Side-chain swaps in a minibinder against bacterioferritin

The binder covers a largely helical surface of bacterioferritin, the iron-storage protein of bacteria. Nonpolar side chains run through the middle of this patch, with charged and polar residues along one flank and a loop along the other.

Target sequence: MKGNEKLLTVLNQLLADELTAISQYMVHSEMCENWGYGKLHKAIENQAKDEMHHAEWLIQRIIFLEGTPVVSKLNPMKIGASVLEMVTNDQEAELGAVRAYNAAIALAHEVSDQASVDLLIRILKMEEDHEDWAEIQRDQIEQMGLQNYLTVQTEDAAGD

Starting 64-residue binder: MLEKITGFVQRVVDSPKRDKKKEHGGRDISPAMAQIFLDTWTTGVAETYENNPHLHDDLEFIFR

Structure prediction before any mutation:
Amino acid sequence: MKGNEKLLTVLNQLLADELTAISQYMVHSEMCENWGYGKLHKAIENQAKDEMHHAEWLIQRIIFLEGTPVVSKLNPMKIGASVLEMVTNDQEAELGAVRAYNAAIALAHEVSDQASVDLLIRILKMEEDHEDWAEIQRDQIEQMGLQNYLTVQTEDAAGD
Amino acid sequence: MLEKITGFVQRVVDSPKRDKKKEHGGRDISPAMAQIFLDTWTTGVAETYENNPHLHDDLEFIFR
Repeated sequence: MKGNEKLLTVLNQLLADELTAISQYMVHSEMCENWGYGKLHKAIENQAKDEMHHAEWLIQRIIFLEGTPVVSKLNPMKIGASVLEMVTNDQEAELGAVRAYNAAIALAHEVSDQASVDLLIRILKMEEDHEDWAEIQRDQIEQMGLQNYLTVQTEDAAGD
Repeated sequence: MLEKITGFVQRVVDSPKRDKKKEHGGRDISPAMAQIFLDTWTTGVAETYENNPHLHDDLEFIFR
């Protein structure tokens, strides 16, 4: 089925953002593991897995619409040098994703592509959950202080 | 570096999905998708290292 060309362009822009998020979250997850913050490592790793699923779903949709998935382009990543900076940069990425998916949903409605609307809403809800997780981490750091927060995050590093 | 990158992608490929069953016949990540993610990870780490010299100490473990 031939898709709308403007929508296919936007789907590929979202795909580039998803591939960027995969790499950013993987770097942050591995840095947290290296520092011994096993809880953070697993939480961020699970978010990277979610972004991989989003990329897969976008690729499948682009192919169904007879478009060409662009998988070789990444946008600039924002790597934090500390846990607080990582969570803040990841939250910014998720807020950017929420805006981009809302705009894409509006376009998919405009061109009467309801199946793309359904997919994009499903992804949007997952991005909102990721943003909420980042808010919760920042609130915990504010409420209990960074040192106390990080103490809880070391649970899986105890055996080293 | 390749060991950590390959290991992470392999953990993702081998992991069961956490989410609910997919409406249109959900699927695990295919070998083709795994290769795309490996290439994405390799590119992303290289760009991160090149563009963030202030993080070289924090990223050194990736290049072991």

Binder helix 1 lies near target M26, E45 and K49, helix 2 reaches from target I59 past L19 to I79, and helix 3 sits by target M31. Every structure and binding outcome here is a prediction from modeling, not a measurement. Each candidate is built on and compared with the incumbent, the best design so far.

The first candidate carries L59F, in helix 3, where the leucine rests on target M31. Predicted recognition of the target is poorer than in the starting design, which stays the incumbent. The variant cannot be placed reliably on the target, so no contacts explain the loss.

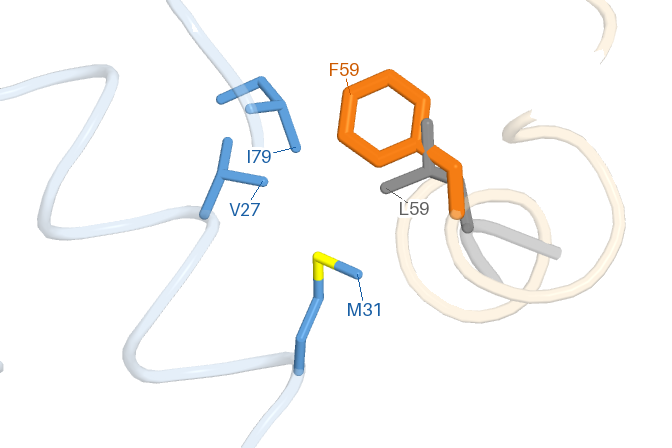
L59F is shown with the old side chain in gray, the new one in orange, and target V27, M31 and I79 in blue. Dashes in these pictures mark polar contacts in a single prediction; the text follows the consensus of the predictions, so the two can differ.

K20Y replaces a helix 1 lysine that has no lasting contact with the target. The predicted binding outcome is a gain, and this candidate becomes the incumbent. The tyrosine grazes target H53 and E56, and the binder shifts, moving its V12 off target K49 and M52 and onto E30. With such light tyrosine contacts, the repositioning may supply part of the benefit.

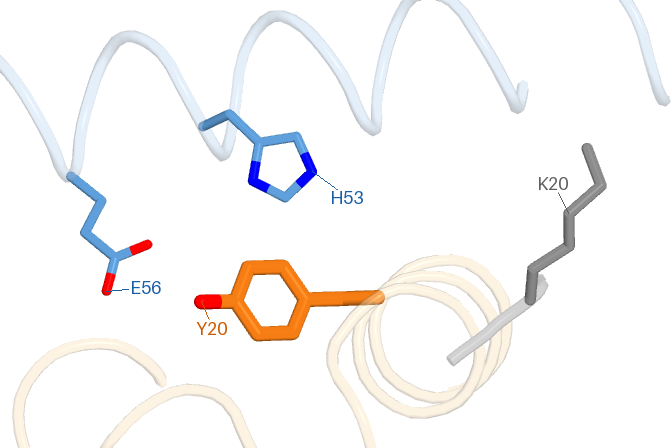
K20Y appears beside target H53 and E56, with the old binder laid onto the new pose.

M33L/R64Q changes a helix 2 methionine lying against target E56 and I59, and the terminal arginine, hydrogen-bonded to target N34. The pair is predicted to destabilize the complex and is dropped. The leucine no longer reaches I59, and the glutamine finds no regular partner. Either loss could be responsible.

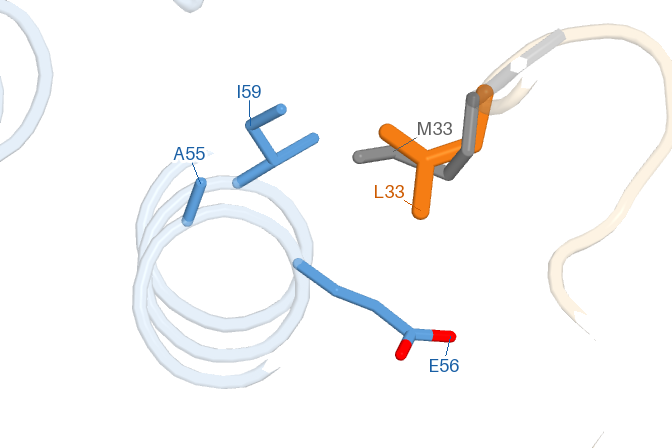
M33L is shown with target A55, E56 and I59.

L55F/F61R alters a loop leucine that touches target I79 and A81, and a helix 3 phenylalanine that covers target E30, M31 and N34. Modeled recognition is far poorer than in the incumbent. No dependable binding geometry emerges, so the cause is unclear and neither swap can be singled out.

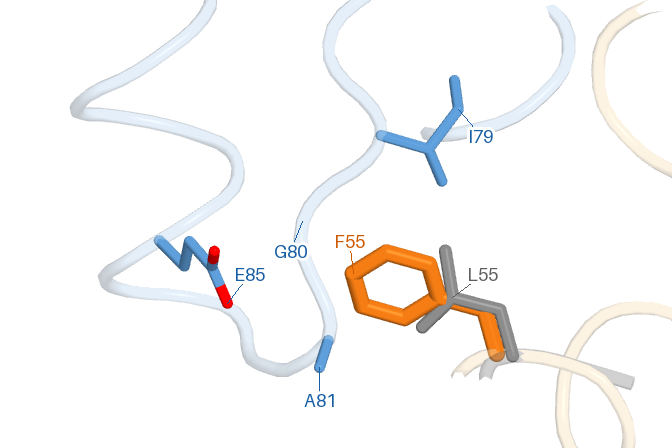
L55F is shown near target I79, G80, A81 and E85.

V12F enlarges a helix 1 valine that sits against target M26 and E30. Compared with the incumbent, the computed binding outcome is a loss, and valine stays. The variant's placement is too uncertain to read contacts from, though the ring may lack room in this version of the interface.

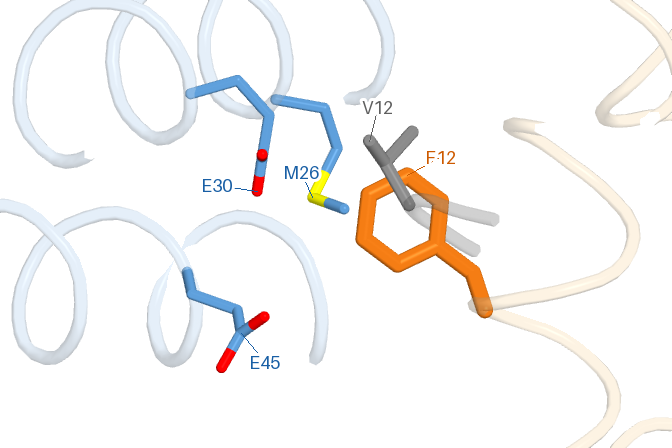
V12F, laid onto the earlier design's pose, appears with target M26, E30 and E45.

W41Q exchanges the helix 2 tryptophan that lies over target I22, S23 and M26. The swap destabilizes the modeled complex and is set aside. The binder shifts, and glutamine touches I22 while hydrogen-bonding to the target backbone at L19 and S23 and to the S23 side chain. Here those bonds apparently fail to repay the loss of a broad nonpolar ring.

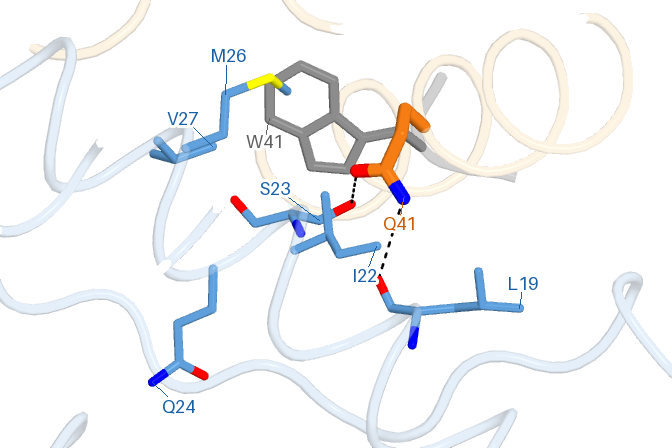
W41Q is shown among target L19, I22, S23 and M26.

T48I replaces a helix 2 threonine in contact with target I79. Predicted recognition is about equal to that of the incumbent, which stands. Isoleucine reaches target V27 and M77 as well as I79, but the binder moves, and its F8 and V12 leave target E30. The gains and losses may cancel.

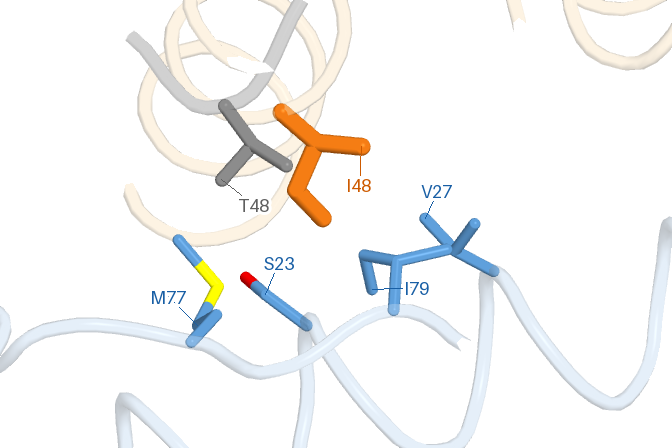
T48I is shown with target S23, V27, M77 and I79.

P16F/W41Q changes a helix 1 proline resting on target K49 and M52, along with the tryptophan over target I22, S23 and M26. The predicted binding outcome is a large gain, and both swaps enter the incumbent. Phenylalanine keeps the proline's partners and adds target H53. Glutamine touches all the tryptophan's partners and hydrogen-bonds to target L19 and S23, while binder S15 bonds to target K49. Since W41Q alone is unfavorable, the benefit probably depends on F16, which offers more surface and suits a helix better than proline, though the swaps may cooperate.

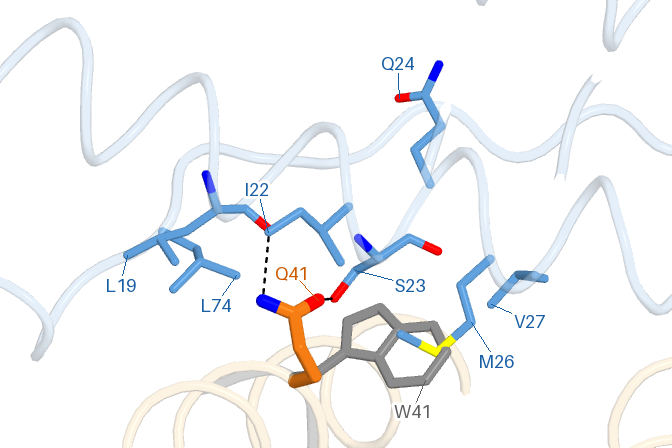
W41Q is shown with target L19, I22, S23, M26 and L74.

L59R puts a charge where the helix 3 leucine now only brushes target V27 and M31. The swap leaves the complex's predicted stability about unchanged and is not kept. Arginine makes no persistent contact, suggesting that this position contributes little in the present arrangement.

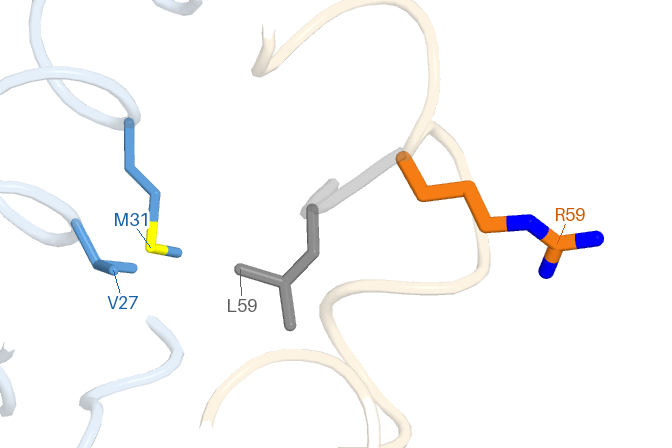
L59R is shown beside target V27 and M31.

F16I replaces the ring that spans target K49, M52 and H53. In this variant, computed recognition is far poorer than in the incumbent. Isoleucine holds only M52, and binder Y20 and I36 lose their packing against target E56 and I59, respectively. Hydrophobicity alone seems insufficient, since a short, branched side chain cannot cover what a flat ring does.

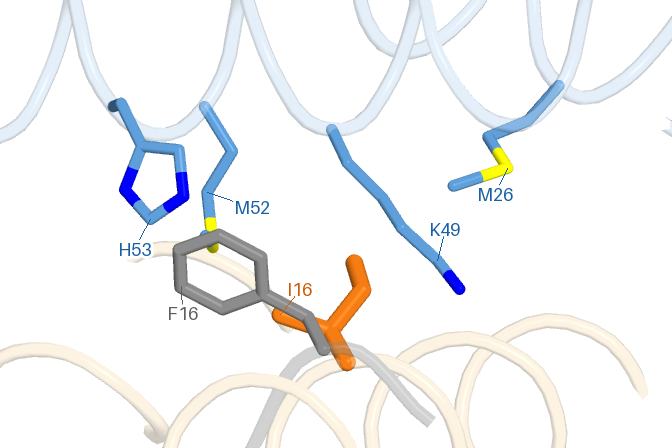
F16I is shown with target M26, K49, M52 and H53.

H24Y/F61L changes a helix 1 histidine that skims target H53, and the helix 3 phenylalanine, now resting only on target N34. The expected binding outcome is a wash, so neither is retained. Tyrosine settles against H53 while leucine nearly loses N34. These effects may offset each other, or both may be small.

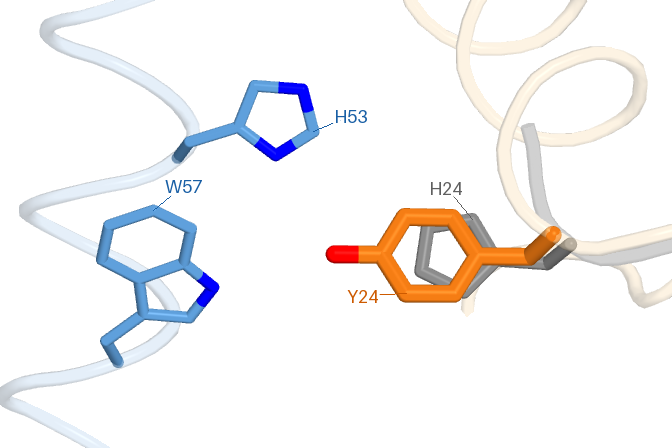
H24Y is shown beside target H53 and W57.

F8N removes a helix 1 ring from target M26 and E30. The modeled complex is about as stable as before, and the incumbent stays. Asparagine has no consistent partner, but binder V9 takes up M26 and binder R11 forms salt bridges with target E30 and E45. These neighbors plausibly compensate for the missing ring.

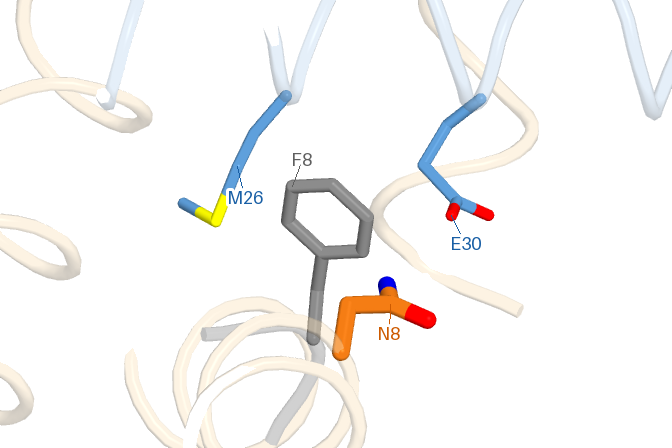
F8N is shown with target M26 and E30.

F16Y/F61V adds a hydroxyl to the ring on target K49, M52 and H53, and shrinks the residue on target N34. Predicted recognition roughly matches the incumbent's, and the pair is not adopted. Tyrosine preserves the ring contacts and hydrogen-bonds to target H53 and E56, but binder Y20 loses its own bond to E56, and valine hardly reaches N34. Either aromatic residue seems acceptable at position 16.

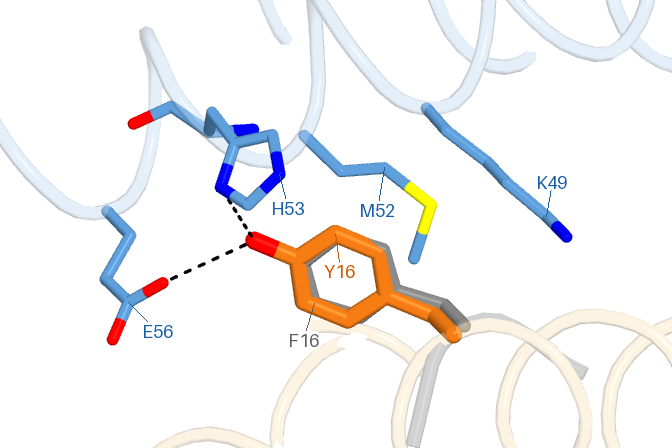
F16Y is shown with target K49, M52, H53 and E56.

V12F is applied to the present incumbent, whose valine touches only target M26. The computed binding outcome is a gain, and the swap is carried forward. The ring contacts target M26, E45, A48, K49 and M52, probably fitting between the methionines and the nonpolar stems of the charged side chains. The same swap was unfavorable before P16F/W41Q, so that pair appears to position the helix in a way that accommodates it.

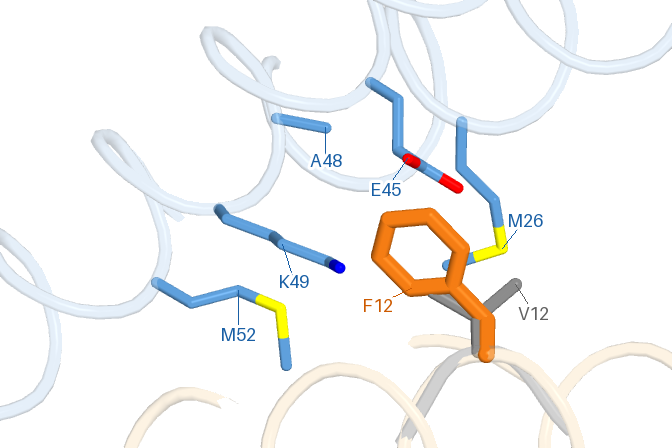
V12F is shown among target M26, E45, A48, K49 and M52.

E47Q/T48I changes neighbors in helix 2, a glutamate with no settled contact and the threonine on target I79. The pair is predicted to stabilize the complex and joins the incumbent. Glutamine lies on target M77, and isoleucine meets target S23, V27, M77 and I79. Binder T43, V45 and I62 also gain contacts. Less charge and more hydrocarbon should suit this mostly nonpolar patch, but T48I alone made little difference in an earlier design, so the credit cannot be divided.

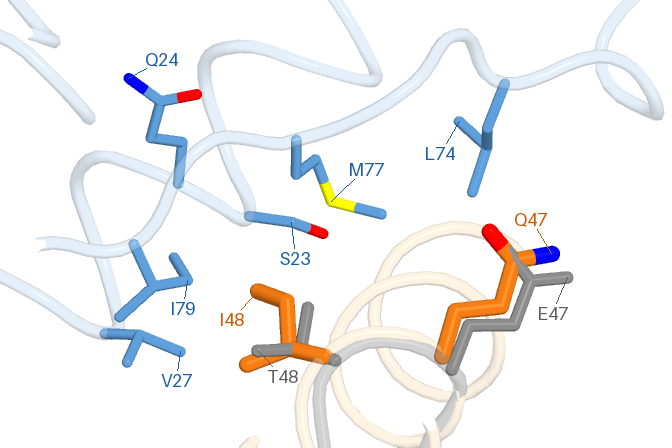
T48I and E47Q are shown with target S23, V27, M77 and I79.

I36L rearranges a helix 2 side chain that touches target I59 and V71. Modeled recognition is about the same as in the incumbent, which keeps its isoleucine. Leucine reaches the same partners, although binder T43 leaves target L74. This site appears to accept either branching pattern.

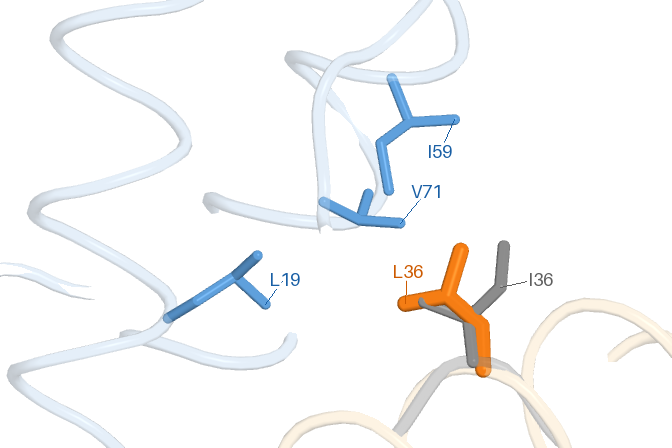
I36L is shown with target L19, I59 and V71.

F16Q/F37M replaces the helix 1 ring on target K49, M52 and H53, and a helix 2 ring on target I22, M52 and A55. Against the incumbent, the predicted binding outcome is a loss. Glutamine keeps M52 and hydrogen-bonds to H53 but gives up K49, while methionine retains only A55. Reduced aromatic coverage is the likely cause, though each swap's share is unknown.

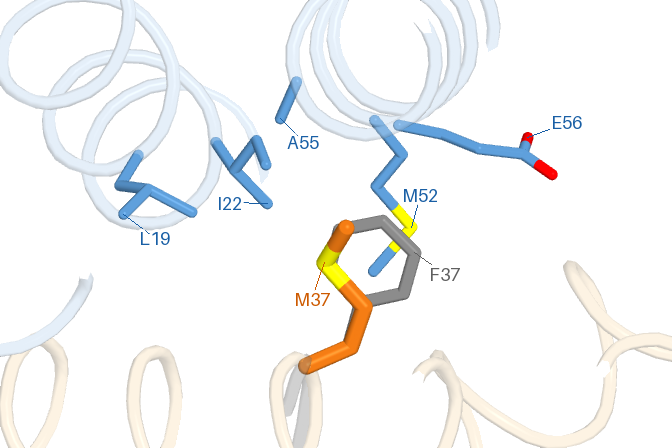
F37M is shown with target L19, I22, M52 and A55.

I29R changes a loop isoleucine in faint contact with target E56. The swap is predicted to destabilize the complex and is discarded. Arginine forms a salt bridge with E56, but binder Y20 loses its hydrogen bond to that residue and its packing on both E56 and target H53. The new charge pair seems to displace more useful interactions.

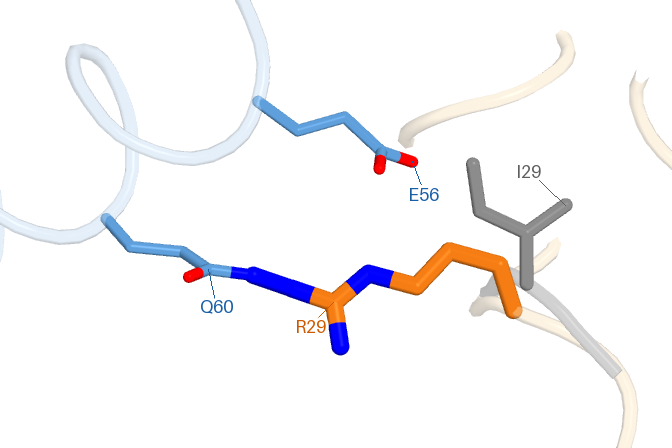
I29R is shown beside target E56 and Q60.

The best design overall carries V12F/P16F/K20Y/W41Q/E47Q/T48I. Its predicted binding is far better than that of the starting design, and its interface is modeled with confidence.

Final sequence: MLEKITGFVQRFVDSFKRDYKKEHGGRDISPAMAQIFLDTQTTGVAQIYENNPHLHDDLEFIFR

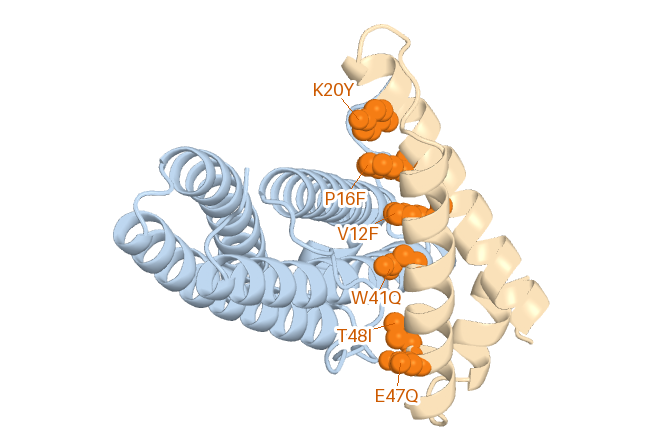
The whole final complex is shown with the target in pale blue, the binder in pale orange, and side chains that differ from the start as orange spheres.

The predictions favor a binder that lays aromatic rings along the target's M26, K49, M52 and H53. The clearest case is binder position 16, where phenylalanine or tyrosine serves and isoleucine does not. Phenylalanine at 12 helps once F16 and Q41 are present, and tyrosine at 20 extends the interface to target E56.

On helix 2, the favored design keeps M33 and F37, accepts isoleucine or leucine at 36, and pairs Q47 with I48 against target M77 and I79. Glutamine at 41 supplies hydrogen bonds around target S23, but is favored only alongside the ring at 16. Binder positions 8 and 24 look more forgiving, as do smaller nonpolar residues at 61.

The predictions argue against an arginine at 29 that competes with binder Y20 and, in the designs where they were tried, against L59F, M33L/R64Q and especially L55F/F61R. Above all, they favor keeping broad nonpolar coverage and adding polar bonds only where that packing survives.